Target, an Rx N-terminal domain-containing protein from Prunus: MRAIVETGRLETSEACLQQVLLQKEELQDEVDQMLTALTTAKEDIDKANMDVGLEIWQEKLRMIRLDKICVDTRHFVEKIKTLLDLLV

Starting minibinder: SSEIIKGLEEVLEILEKMADEAEEISESVDEVSEKIEEGDLSKEETKELLSELIDKIKELLKDNPKELVEKLDEIKKKI

In silico complex, binder last:
């Protein structure tokens, strides 16, 4: 009974680790997309006509989706905590 | 497995730091927007503030994910 439970925890922790690695790849893809958008935004700033309005820059900042990065990073934190609980 | 746990704790620290920095930068975005709306800034000062903010976000997204990837790759090799 106890050996079966311990084996189940090891298999569950290995599956959780694979989910952590998948989450890493997804976050890295989001980061890469964001870095591309930031590079474009900086080029637009360097070329900006002084007549460009605040709303256009607020739109560009909103497209960067920093809020999404924060939420996804916090979700990743919860997956790591779950994995640690399974291992400890 | 003690090394794996230690590595995951280090990953947790990186992720918590990244989330905290993202929140701080988000607050800075709000502050810059408020300054621009107040109209106290020249056009050149406005461009400088926006450029600095974009650079901070780029640093967040370059440094933390690189360290994260390295730690997770080390953990993957141990399994």
């Amino acid at each position: 009974m106890r050996a079966i439970v311990e084996t189940g925890r090891l298999e569950t922790s290995e599956a959780c680790l694979q989910q952590v690695l998948l989450q890493k790849e997804e976050l890295q893809d989001e980061v890469d997309q964001m870095l591309t958008a930031l590079t474009t935004a900086k080029e637009d700033i360097d070329k900006a006509n002084m007549d460009v309005g605040l709303e256009i820059w607020q739109e560009k900042l909103r497209m960067i989706r920093l809020d999404k990065i924060c939420v996804d990073t916090r979700h990743f934190v919860e997956k790591i905590k779950t994995l640690l609980d399974l291992l400890v | 497995s003690s090394e794996i746990i230690k590595g995951l704790e280090e990953v947790l620290e990186i992720l918590e730091k990244m989330a905290d920095e993202a929140e701080e930068i988000s607050e800075s975005v709000d502050e810059v927007s408020e300054k621009i709306e107040e109209g106290d800034l020249s056009k050149e000062e406005t461009k400088e503030l926006l450029s600095e903010l974009i650079d901070k976000i780029k640093e967040l997204l370059k440094d933390n994910p690189k360290e994260l990837v390295e730690k997770l790759d080390e953990i993957k090799k141990k399994i």

The site was largely helical. The binder's first helix ran along target residues L66 to V88 and reached L54 and Q58, while its second followed L17 to W57. All structures and binding changes here were predicted, not measured. Each step mutated the incumbent, the best design so far.

## Step 1: positions 8, 37 and 62

L to D at position 8, E to D at 37 and K to M at 62 appeared to compromise predicted binding severely. No reliable pose emerged. Binder L8 had nestled against target I80, L83 and L84, where burying a charge would be costly, though no mutation was tested separately.

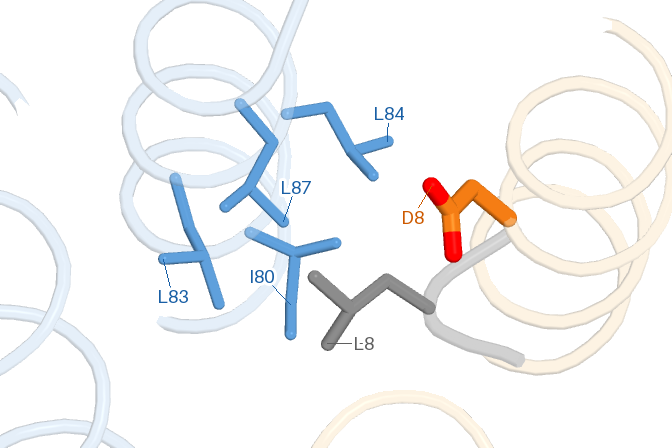
L8D near target I80, L83, L84 and L87, with the old side chain gray, the new one orange and target residues blue. Only one of the repeated predictions is pictured each time, with dashes for its possible hydrogen bonds; the discussion ignores those that don't recur across predictions.

## Step 2: positions 8, 19 and 62

With L to V at position 8, A to S at 19 and K to P at 62, predicted affinity went far down. The complex could not be modelled convincingly. Proline may have disrupted the binder's second helix, where K62 had touched target L35.

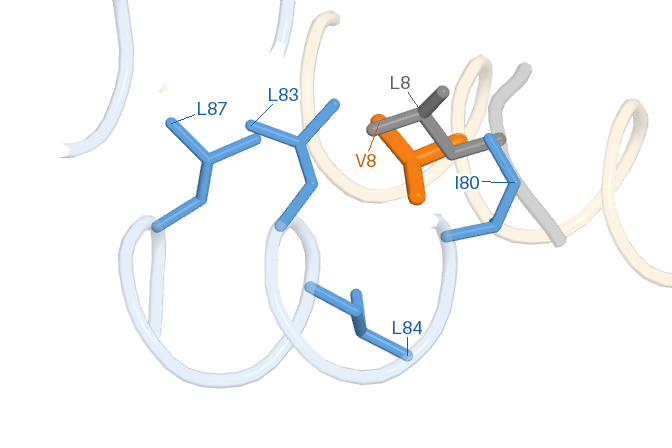
L8V near target I80, L83, L84 and L87.

## Step 3: position 25

I to L at position 25 boosted predicted binding, giving a new incumbent. The leucine only grazed target L66, but binder S26 now reached that residue, and binder L50 met target I45. Leucine suits helices better than isoleucine does, so the benefit may have been indirect.

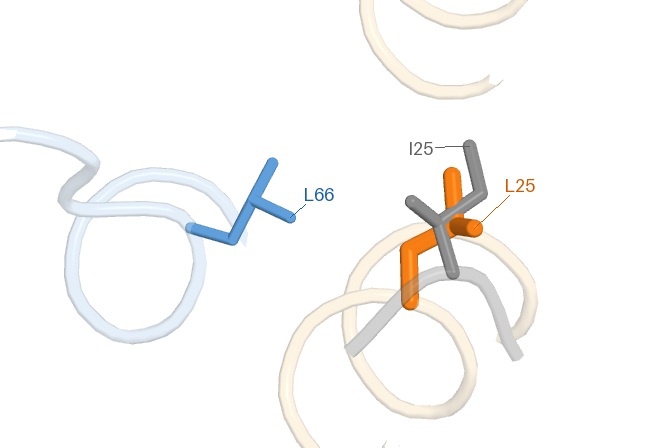
I25L beside target L66.

## Step 4: position 16

The variant with E to R at position 16 lost much of its predicted affinity. Glutamate had rested on target V77. Arginine brought a positive charge close to target K81, suggesting repulsion.

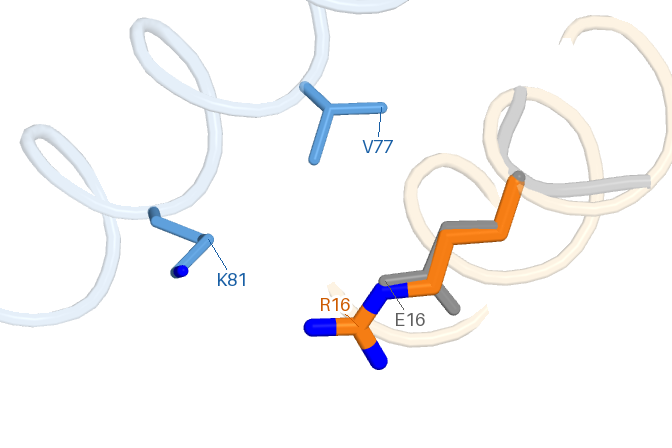
E16R with target V77 and K81.

## Step 5: position 12

With L to P at position 12, the modelled binder engaged the target far worse than the incumbent did. Its placement became uncertain. Proline removed a leucine seated against target V77, I80 and K81, and probably distorted the helix too.

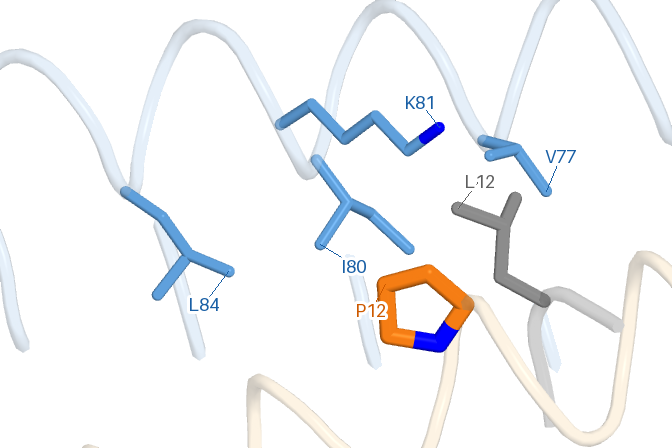
L12P near target V77, I80, K81 and L84.

## Step 6: positions 44, 51 and 61

With E to R at position 44, S to F at 51 and L to S at 61, computed binding came out far weaker. No dependable pose remained. Small, polar serine was unlikely to cover target V31, M34 and L35 as leucine had, though phenylalanine might also have crowded target K42.

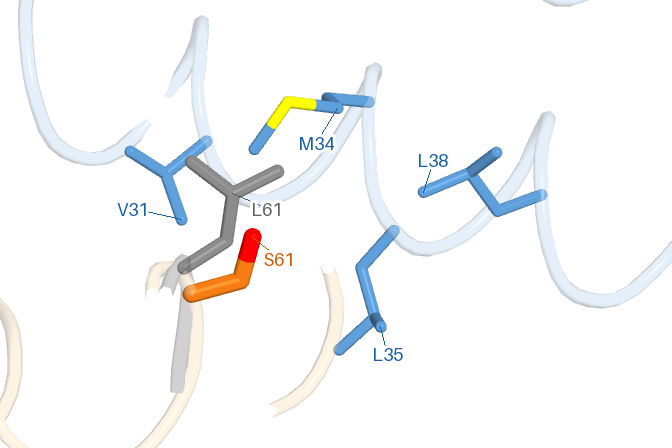
L61S near target V31, M34, L35 and L38.

## Step 7: positions 1, 25 and 73

S to M at position 1, L to I at 25 and D to E at 73 appeared to harm predicted binding greatly. Binder M1 reached target L87, and E73 kept the salt bridge to target K24 but approached the like-charged target E25. That repulsion and the reversal of step 3 may both have contributed.

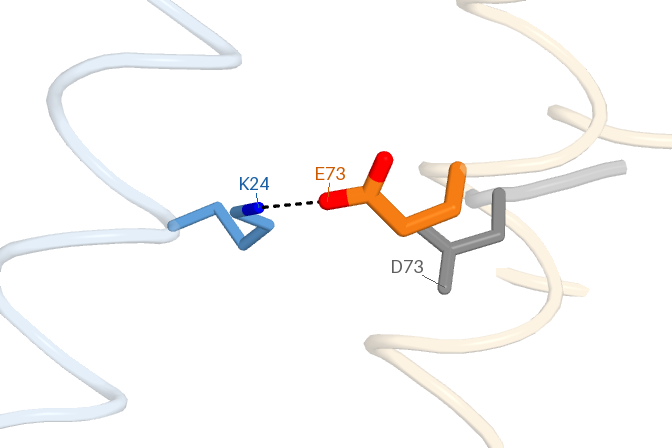
D73E beside target K24.

## Step 8: positions 12 and 73

For L to N at position 12 with D to S at 73, predicted affinity was sharply down. The binder found no credible placement. Asparagine put a polar group where leucine had met target V77 and I80, and serine lacked the charge to pair with target K24. Either could have mattered.

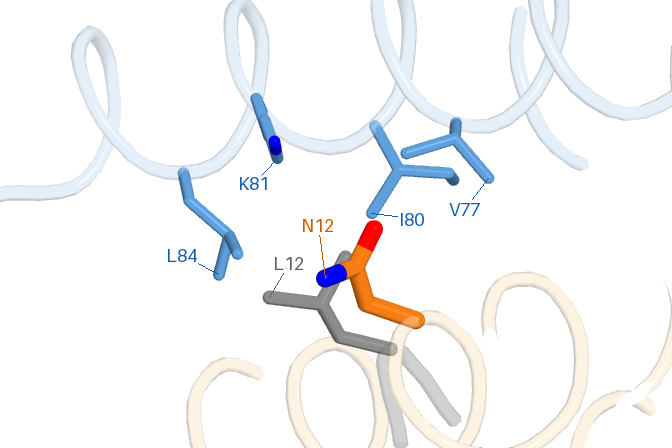
L12N near target V77, I80, K81 and L84.

## Step 9: position 15

What L to K at position 15 did was greatly reduce predicted binding. Leucine had lain against target T73, F76 and V77, and with lysine no trustworthy pose emerged. This mostly nonpolar patch probably could not accommodate a charge.

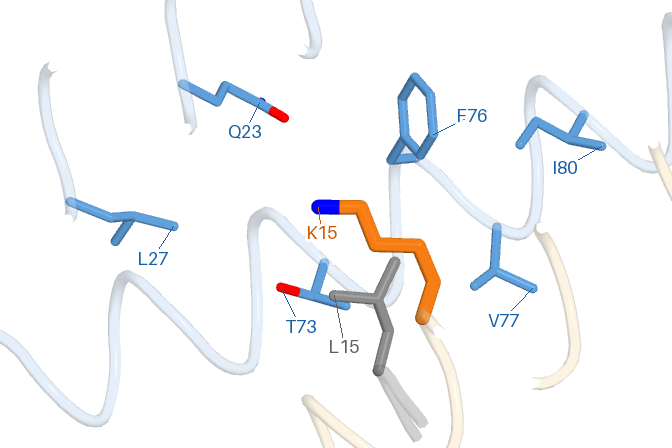
L15K among target Q23, L27, T73, F76, V77 and I80.

## Step 10: positions 5 and 43

The variant with I to V at position 5 and K to F at 43 gained predicted affinity and became the incumbent. Valine lost touch with target L87, while phenylalanine extended the contact at target M50 to A48, N49 and L54. The ring's broader coverage was a plausible, though unisolated, cause.

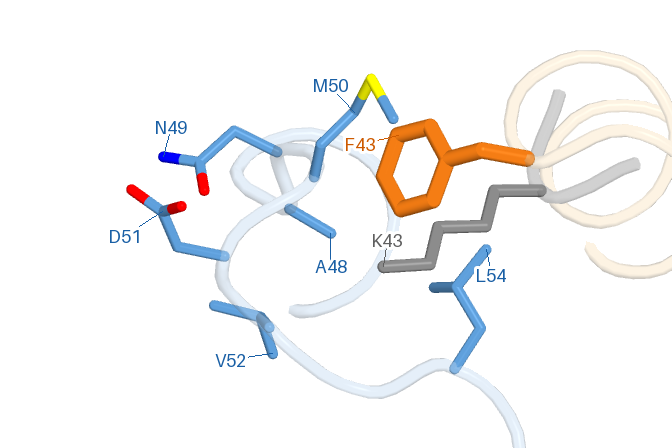
K43F near target A48, N49, M50, D51, V52 and L54.

## Step 11: positions 19 and 47

With A to G at position 19 and K to A at 47, predicted engagement was far poorer than the incumbent's. The pose became unreliable. Binder A19 had touched target T73 and R74, and K47 had hydrogen-bonded to the target backbone at D46 and A48. Losing those bonds, or loosening the helix with glycine, could explain it.

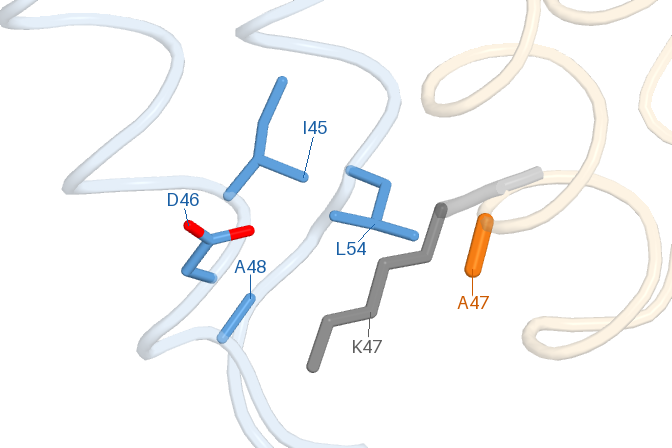
K47A laid onto the earlier design's pose, with target I45, D46, A48 and L54.

## Step 12: position 26

With S to N at position 26, computed binding came out stronger, and this variant took over. Serine had merely touched target L66. Asparagine also met target R65 and hydrogen-bonded to D67 and the L66 backbone, so its amide apparently suited this polar spot.

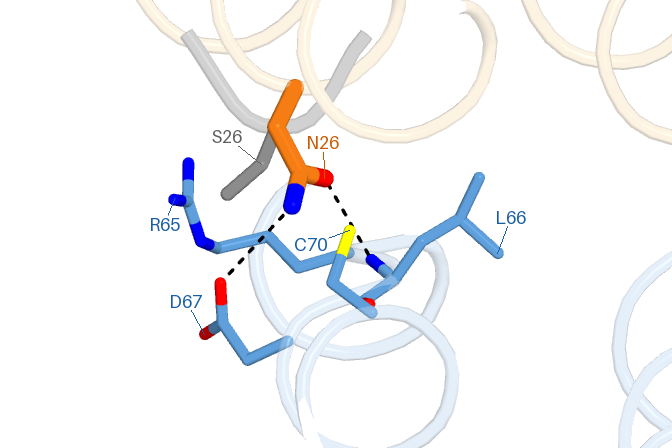
S26N with target R65, L66, D67 and C70.

## Step 13: position 18

M to I at position 18 appeared to weaken predicted binding. Both side chains touched target T73, although binder E16 lost contact with target V77. The contacts offered no clear explanation.

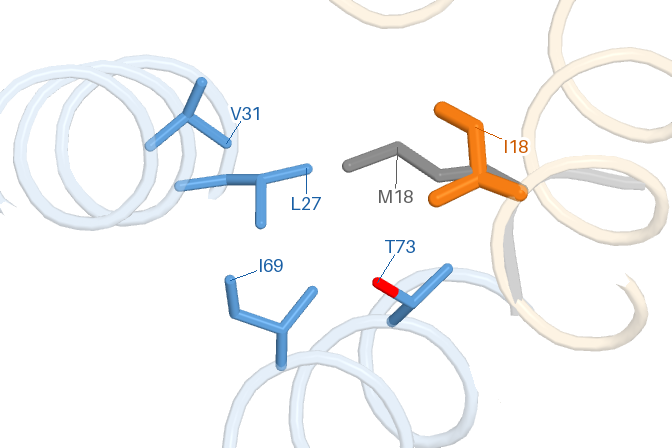
M18I near target L27, V31, I69 and T73.

## Step 14: positions 22 and 30

A to D at position 22 with D to N at 30 sent predicted affinity far down. No convincing complex was obtained. The pair placed a charge where alanine had met target L66 and neutralized the salt-bridge partner of target R65, and their effects could not be separated.

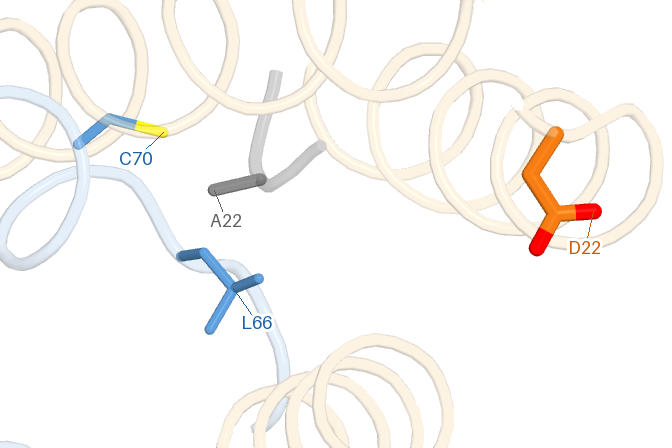
A22D laid onto the earlier design's pose, with target L66 and C70.

## Step 15: position 8

On its own, L to V at position 8 reduced predicted binding. Valine kept target L83 and L84 but no longer reached I80, suggesting that length mattered here. The loss was milder than in step 2, hinting that the other mutations had contributed there.

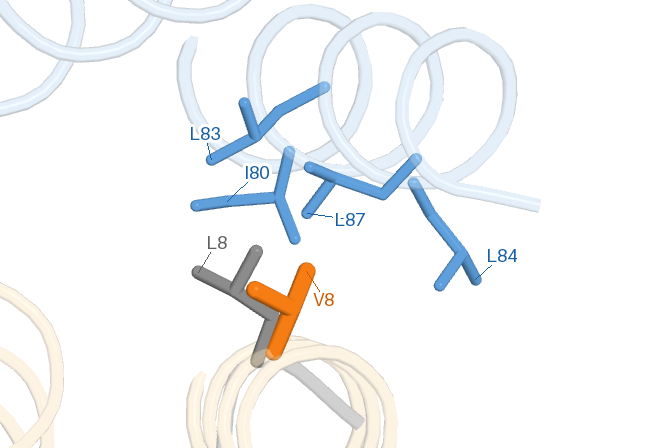
L8V with target I80, L83, L84 and L87.

## Step 16: positions 5, 55 and 68

The variant with V to I at position 5, D to E at 55 and L to I at 68 gained predicted affinity and became the incumbent. Binder I5 recovered target L87, I68 stayed on target F76, and E55 gave up the salt bridge to target K42. Elsewhere, binder E16 paired with target K81. No single mutation could be credited.

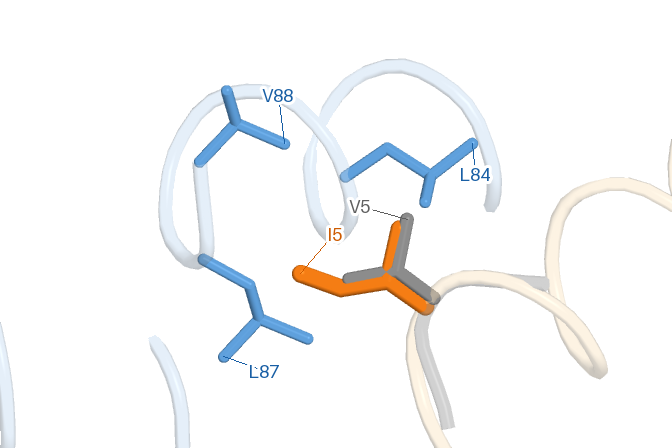
V5I near target L84, L87 and V88.

## Step 17: position 26

With N to K at position 26, the modelled target was engaged far worse than by the incumbent. Lysine touched target D67 but lost asparagine's hydrogen bonds, and binder A22 and L25 slipped off target L66. Hydrogen-bond geometry apparently mattered more than an opposite charge near D67.

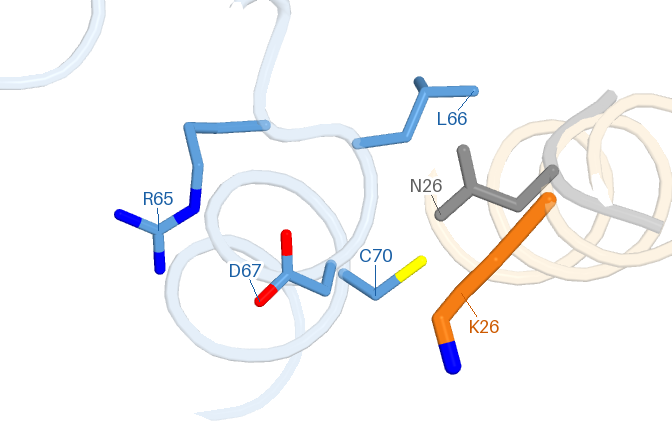
N26K with target R65, L66, D67 and C70.

## The resulting design

The best design came from step 16: SSEIIKGLEEVLEILEKMADEAEELNESVDEVSEKIEEGDLSFEETKELLSELIEKIKELLKDNPKEIVEKLDEIKKKI

It carried I25L, S26N, K43F, D55E and L68I, with position 5 back to isoleucine. Its interface was confidently modelled, and its predicted binding was far better than the starting design's.

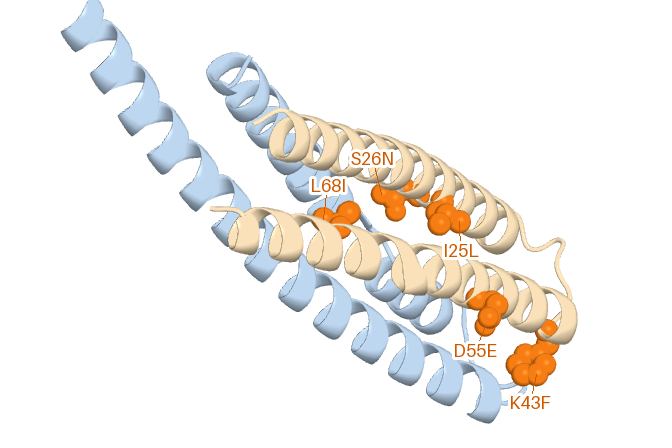
The final complex, with the target pale blue, the binder pale orange and side chains that differ from the start as orange spheres.

## What the target wants

The predictions favored leucines at binder positions 8, 12 and 15, against the largely hydrophobic target face from T73 to L84. They also favored leucine at 25, methionine at 18, asparagine at 26 for hydrogen bonds to target L66 and D67, and glutamate at 16 near target K81.

Evidence from combined mutations was less direct. It pointed to isoleucine at binder position 5, phenylalanine at 43 by the target's A48 to M50 loop, leucine at 61, alanines at 19 and 22, and aspartates at 30 and 73 opposite target R65 and K24.

The predictions argued against prolines within the helices, charged or shortened side chains on hydrophobic patches, a positive charge beside target K81, and lysine at binder position 26.